# Substitutions in a nanobody against a PEGA domain-containing protein

The target was a PEGA domain-containing protein, possibly a single domain of it. The site combined a proline-rich stretch, an acidic patch and a strand running into a short loop.

Target sequence: MRARHHFHIEYLGHSISATVQTGDPGAVEVLVDGKETGNVTTHEDRTVLVRTELPTEPPVPVTVRATPGPGVPRCLLLGPDETEPHVMAPRIF

Starting nanobody (VHH): QVQLVESGGGMVQPGGSLRLSCAASGFTFSSHMMSWVRRAPGKGPEWVSTIMGRSSTTYYADSVKGRFTISRDNAKNTLYLQMNSLKPEDTALYYCARHTRTLYPSSLFDYWGQGTQVTVSS

Here is the predicted structure of the unmutated complex.
């Protein structure tokens, strides 16, 4: 794999992480509270949606929108029925 | 002012049906995820069912799957719970609850109604 880019956000008291592996094919892996909940193969720089849930009762659906490129990879988090996405912060060592 | 008012509770025999309603006001109802939560005598709150605001996506506790149906009418600002095949263990005070949007909440729900009593007994 060519490069890995890490992103993180706290949402409703839960830790959500995304790892974007660039390349062809690439991948997006999503963790909620340290447990993998989604994994999607990516092709070129196409934006992908990774749908998952918070481990709450009721479950709360969330979506990670990952854009591998062009340029620097970016990740956004969408909560249920939200129109404004949340920017996931790049992880710095 | 956010207001949630439940109605439609009552006494029924086992196997019976009831339809609960929750009239919502003071907020944009169609943009909020809503839940039914119940509290049986001597027990804490138990989540029953949830419906998203803009989509038709619904969620149910295992104890009610196949028997209860949550729905909403966004034009009438009303949340519903159709309860079929009722059992004595469904006896509880049923609350309409709105989900919080706070990033670091102390609770998933920020507003509750007063509740409507459902009693299932012979």
């Amino acid at each position: 794999m060519r490069a890995r880019h890490h992103f993180h956000i706290e949402y409703l008291g839960h830790s959500i992480s995304a790892t974007v592996q660039t390349g062809d094919p690439g991948a997006v892996e999503v963790l909620v509270d340290g447990k993998e909940t989604g994994n999607v193969t990516t092709h070129e720089d196409r934006t992908v949606l990774v749908r998952t849930e918070l481990p709450t009762e009721p479950p709360v659906p969330v979506t990670v929108r990952a854009t591998p490129g062009p340029g620097v990879p970016r990740c956004l988090l969408l909560g249920p029925d939200e129109t404004e996405p949340h920017v996931m912060a790049p992880r710095i060592f | 002012q956010v207001q949630l008012v439940e109605s439609g509770g009552g006494m029924v025999q086992p196997g019976g049906s009831l339809r609960l309603s929750c009239a919502a006001s003071g907020f944009t109802f169609s943009s909020h995820m809503m839940s039914w939560v119940r509290r049986a005598p001597g027990k804490g709150p138990e989540w029953v069912s949830t419906i998203m605001g803009r989509s038709s996506t619904t969620y149910y506790a295992d104890s009610v799957k196949g028997r209860f149906t949550i729905s909403r009418d966004n034009a009438k600002n009303t949340l519903y719970l159709q309860m079929n095949s009722l059992k004595p263990e469904d006896t509880a005070l049923y609350y309409c609850a709105r989900h919080t949007r706070t990033l670091y909440p102390s609770s998933l729900f920020d507003y509750w109604g007063q509740g409507t009593q459902v009693t299932v007994s012979s």

Numbering is sequential along each chain, with no antibody scheme applied. All structures and effects described here came from computation, and none was measured at the bench.

## Round 1: M52H and H99M

Together, M52H and H99M gave a predicted loss against the starting design, which was the first reference. Binder Met52 in CDR2 had rested against target Pro61, Pro80 and Asp81, and His99 in CDR3 against target Pro58. The variant could not be placed reliably, and the two effects could not be separated.

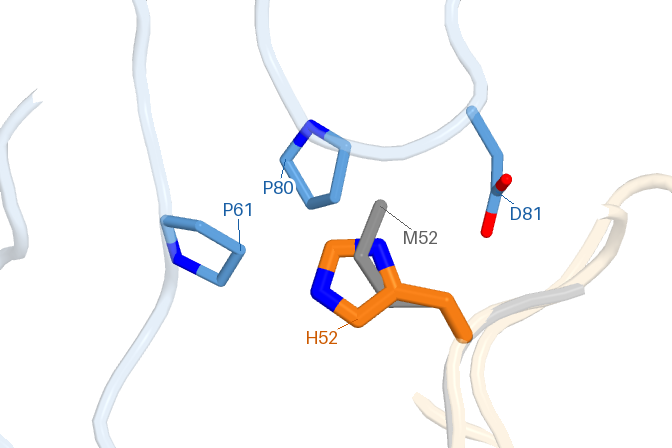
M52H overlaid on the earlier pose, with the old side chain gray, the new one orange, and target Pro61, Pro80 and Asp81 blue. Throughout, dashed lines are the polar contacts of just the one model drawn; the text follows the consensus of the predictions, so the two can differ.

## Round 2: L103I

L103I left the prediction essentially level and was not kept. Both isomers lay against target Tyr11 and made a main-chain hydrogen bond with target Leu12. Isoleucine added contact with target His86 but lacked the backbone bond to Gly13, possibly an even trade.

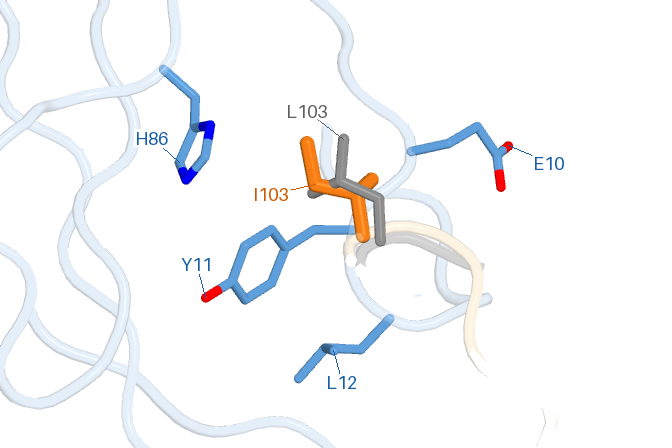
L103I beside target Glu10, Tyr11, Leu12 and His86.

## Round 3: L103E

A predicted loss followed L103E. No dependable binding mode emerged. Glutamate probably made a poor substitute for leucine against the ring of target Tyr11, and it would also have brought negative charge near target Glu10.

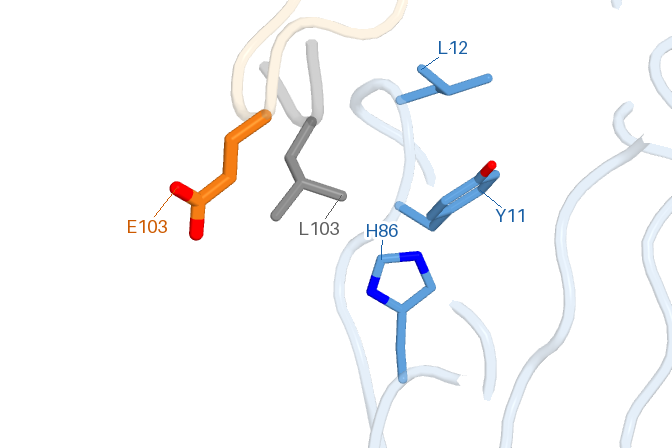
L103E on the earlier pose, with target Tyr11, Leu12 and His86.

## Round 4: L108Y

L108Y came out as a predicted loss. Binder Leu108 in CDR3 had leaned on target Thr56, whereas the tyrosine variant's placement was uncertain. A rigid aromatic ring may have been too bulky for that spot.

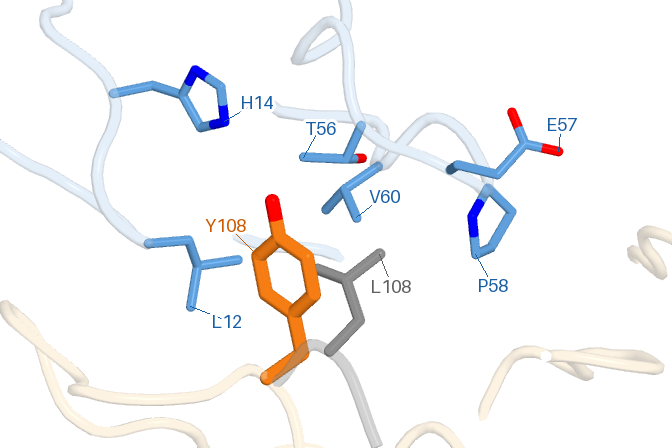
L108Y among target Leu12, His14, Thr56, Glu57, Pro58 and Val60.

## Round 5: R54Y and T102V

Pairing R54Y with T102V produced a predicted loss. Binder Arg54 had contacted target Asp81 and hydrogen-bonded to it through the backbone, while Thr102 only grazed target Leu12. Removing a positive charge near the aspartate could have hurt, but with two changes and no trustworthy complex, that remained a guess.

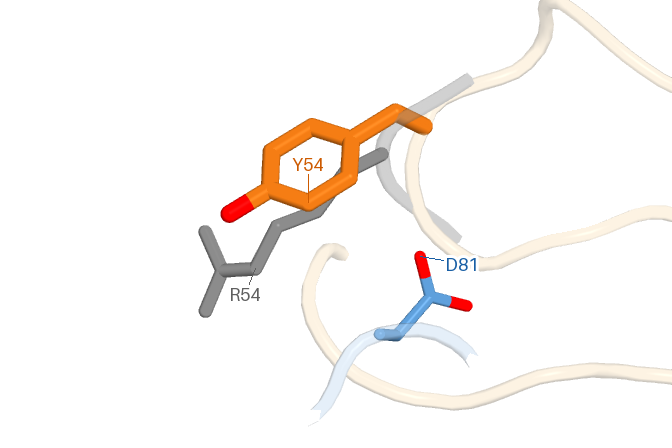
R54Y superimposed on the earlier pose near target Asp81.

## Round 6: M33I and L103I

The result for M33I with L103I was a predicted loss. Binder Met33 in CDR1 had sat against target Pro80, and the variant found no convincing orientation. Since L103I alone had been neutral, M33I was the likelier cause, perhaps because isoleucine lacks methionine's reach.

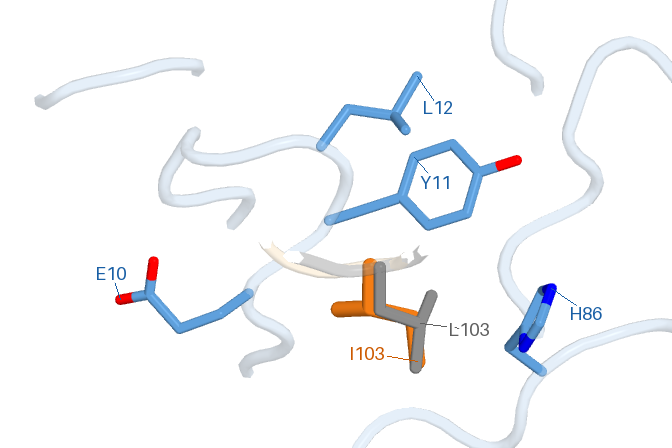
L103I with target Glu10, Tyr11, Leu12 and His86.

## Round 7: T102D

T102D brought a predicted gain, and this variant became the reference. Binder residue 102 only brushed target Leu12 before and after, so direct contacts did not explain the result. Aspartate may have influenced the shape of CDR3.

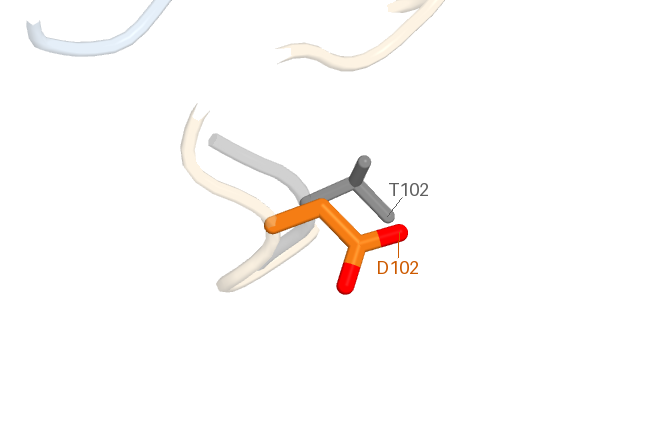
T102D, with no target residue near enough to be drawn.

## Round 8: M52K

M52K caused a large predicted loss against the Asp102 reference. Methionine had fitted against target Pro61, Pro80 and Asp81, and the lysine variant could not be positioned with confidence. Despite the nearby aspartate, a charged tip was probably costly beside two nonpolar proline rings.

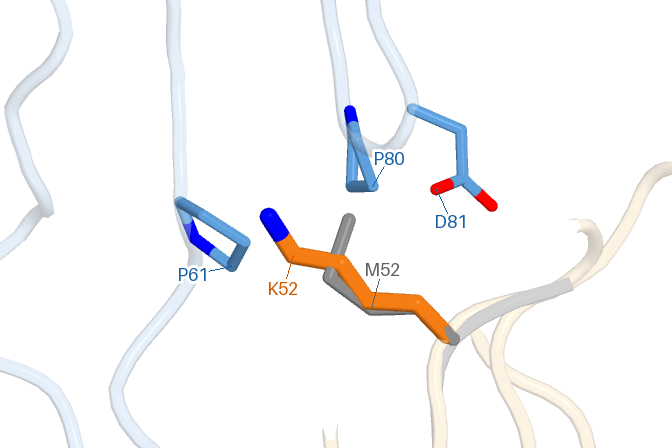
M52K on the earlier pose, with target Pro61, Pro80 and Asp81.

## Round 9: S55T

With S55T, the predicted loss was large. In the reference, binder Ser55 hydrogen-bonded to target Asp81 through both backbone and side chain. Threonine retains a hydroxyl, so its extra methyl group may have crowded this part of CDR2, though the model was too uncertain to show it.

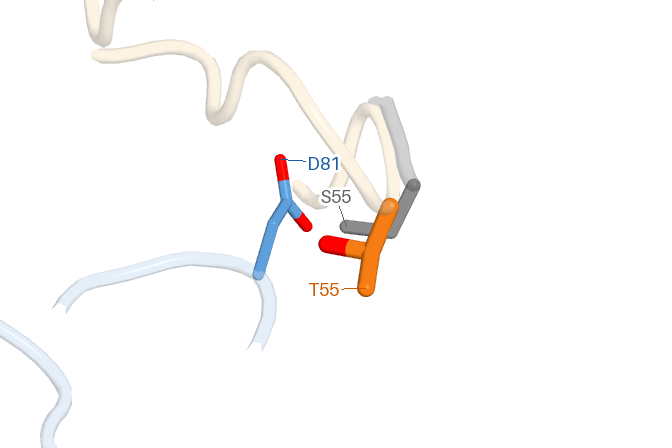
S55T laid onto the earlier pose beside target Asp81.

## Round 10: M33Y and L103N

Combining M33Y and L103N led to a large predicted loss. In the reference, binder Met33 touched target Pro61 and Pro80, and Leu103 touched target Tyr11 and His86. No reliable complex was obtained. A bulky ring at 33, a polar amide at 103 or both could have spoiled this packing.

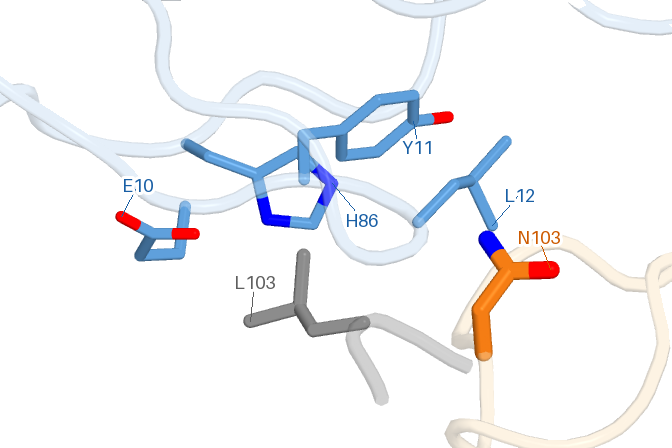
L103N on the earlier pose, with target Glu10, Tyr11, Leu12 and His86.

## Round 11: M33V

M33V alone gave a large predicted loss. The variant had no well-defined position, and valine was probably too short to span target Pro61 and Pro80. Alongside the isoleucine and tyrosine variants, this suggested a need for a long, flexible side chain.

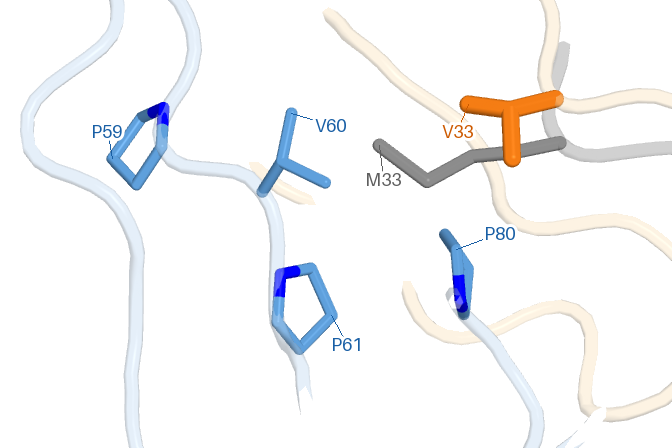
M33V near target Pro59, Val60, Pro61 and Pro80.

## Round 12: L103I and P105S

L103I with P105S delivered a large predicted gain, and both joined T102D in the reference. Binder Ile103 kept leucine's contacts with target Tyr11 and His86 and its backbone bond to Leu12. Binder Pro105 had pressed against target Leu12, whereas Ser105 only skimmed Leu12 and Gly13. Binder Tyr104 also lost its contact with target Glu10.

Added contacts therefore did not account for the gain. Removing proline's backbone constraint may have let CDR3 settle better. However, P105S was never tested alone, and the neutral result for L103I predated Asp102, so the credit belonged to the pair.

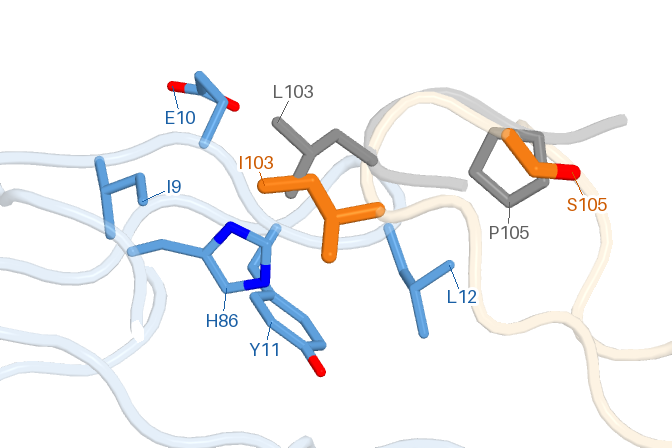
L103I and P105S with target Ile9, Glu10, Tyr11, Leu12 and His86.

## Round 13: T50M and G53K

A large predicted loss came from T50M with G53K. Binder Thr50 had met target Pro58, and the Gly53 backbone had bonded to target Asp81. The nanobody now sat differently, with Met50 against target Leu12 and Lys53 forming salt bridges to target Asp81 and Glu84. The larger side chains may not have fitted the original arrangement, and the new charge pairs evidently did not compensate.

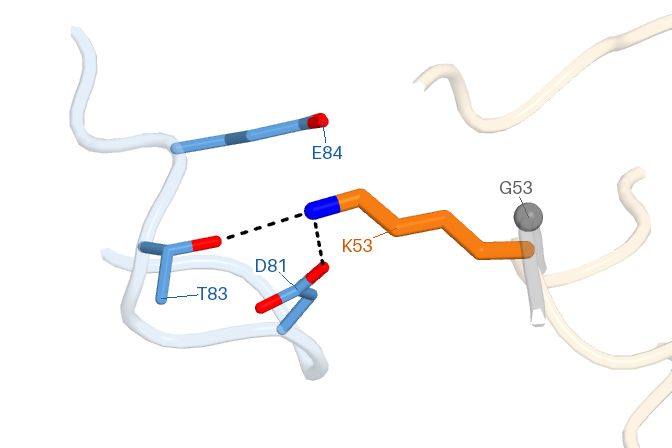
G53K with target Asp81, Thr83 and Glu84, the old binder overlaid on the new pose.

## Round 14: S55I and Y59V

S55I plus Y59V registered a large predicted loss. Binder Ser55 had hydrogen-bonded to target Asp81, and Tyr59 had lain against target Pro59. The changes removed a hydroxyl suited to the carboxylate and an aromatic face suited to proline. Either could have mattered, and the new contacts were unresolved.

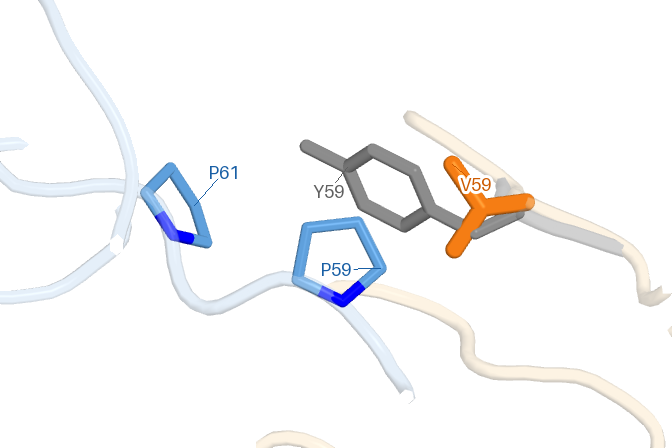
Y59V on the earlier pose, with target Pro59 and Pro61.

## Round 15: M52L

For M52L, the outcome was a large predicted loss. The binder shifted, and leucine retained target Pro80 but not Pro61 or Asp81. Hydrophobicity alone seemed insufficient, which pointed to methionine's slender, unbranched shape as part of the fit.

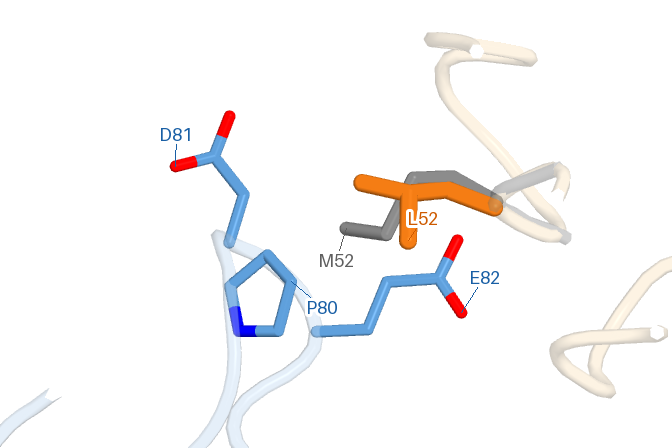
M52L with target Pro80, Asp81 and Glu82, the old binder overlaid on the new pose.

## Round 16: T100S

T100S resulted in a large predicted loss. Binder Thr100 had made only glancing contact with target Leu12, and serine made no consistent contact. So small a difference hardly explained the outcome, although threonine's branched side chain may have supported the CDR3 conformation.

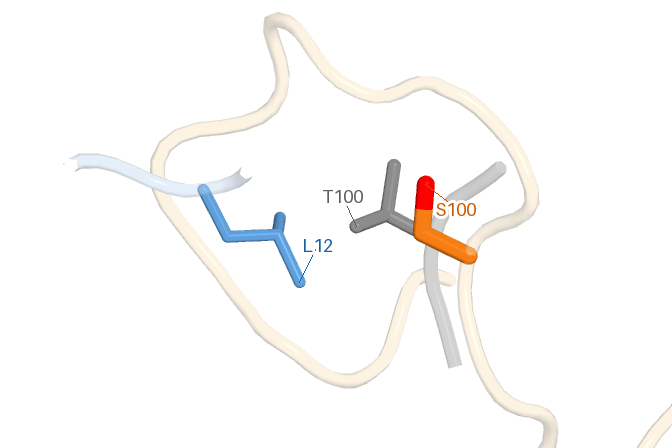
T100S near target Leu12.

## Round 17: M52S and R101P

Introducing M52S and R101P meant a large predicted loss. Binder Met52 had covered target Pro61, Pro80 and Asp81, while Arg101 lay against target Glu84 in a salt bridge. The variant's orientation was unreliable. Lost packing, lost charge and a proline constraint on CDR3 were all plausible contributors.

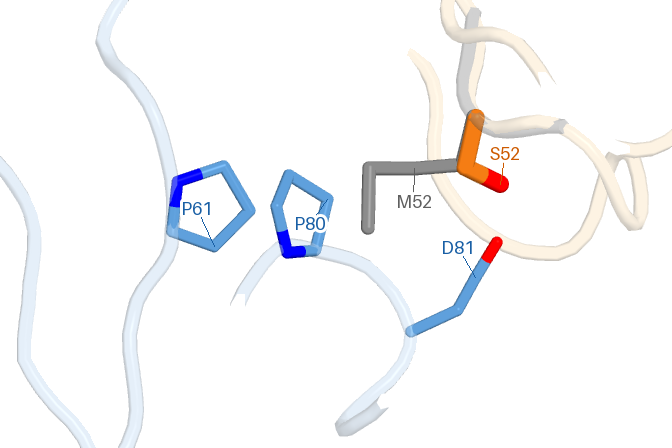
M52S on the earlier pose, with target Pro61, Pro80 and Asp81.

## Round 18: G53A and R101L

G53A together with R101L showed a large predicted loss. Leucine could not replace binder Arg101 in the salt bridge with target Glu84, and alanine may have disturbed the backbone bond from binder Gly53 to target Asp81. Without a credible complex or single changes, neither could be blamed alone.

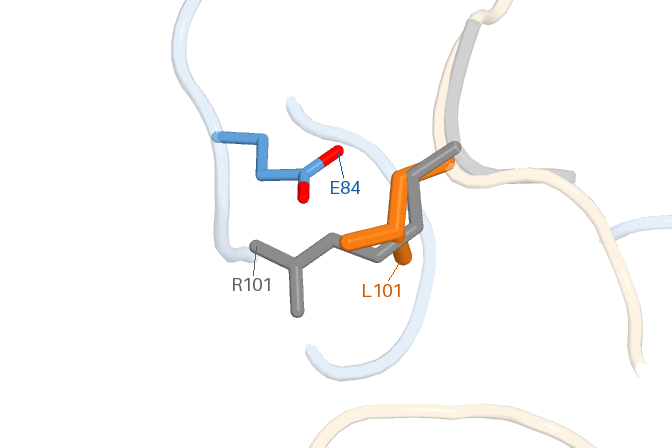
R101L laid onto the earlier pose beside target Glu84.

## The resulting design and the target's preferences

The best design came from round 12 and carried T102D, L103I and P105S. It represented a large predicted gain over the start, with an interface modelled at moderate confidence.

Final sequence: QVQLVESGGGMVQPGGSLRLSCAASGFTFSSHMMSWVRRAPGKGPEWVSTIMGRSSTTYYADSVKGRFTISRDNAKNTLYLQMNSLKPEDTALYYCARHTRDIYSSSLFDYWGQGTQVTVSS

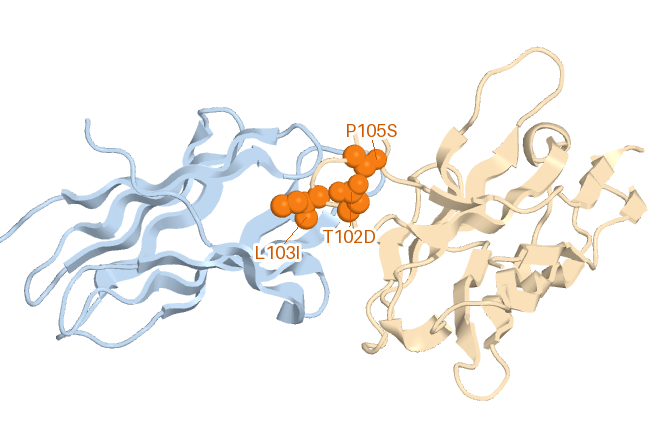
The final complex, with the target pale blue, the binder pale orange and the T102D, L103I and P105S side chains as orange spheres.

Against target Pro61 and Pro80, the predictions favored long, flexible, nonpolar methionines at binder positions 33 and 52. The neighboring target stretch from Thr56 to Pro59 was covered by binder Trp47, Thr50, Tyr59, His99 and Leu108.

At the acidic patch, they favored binder Gly53, Arg54 and Ser55 hydrogen-bonding to target Asp81, and a positive Arg101 opposite target Glu84. Elsewhere in CDR3, they preferred an aliphatic residue at 103 against target Tyr11 and His86, with its backbone bonded to Leu12. Binder Thr100, Asp102 and Ser105 (the last together with Ile103) were also favored despite minimal contact.

The predictions argued against lysine at 52, glutamate at 103, branched replacements for either methionine and tyrosine at 108. Even conservative changes deserved caution, since S55T, M52L and T100S each carried a large predicted loss.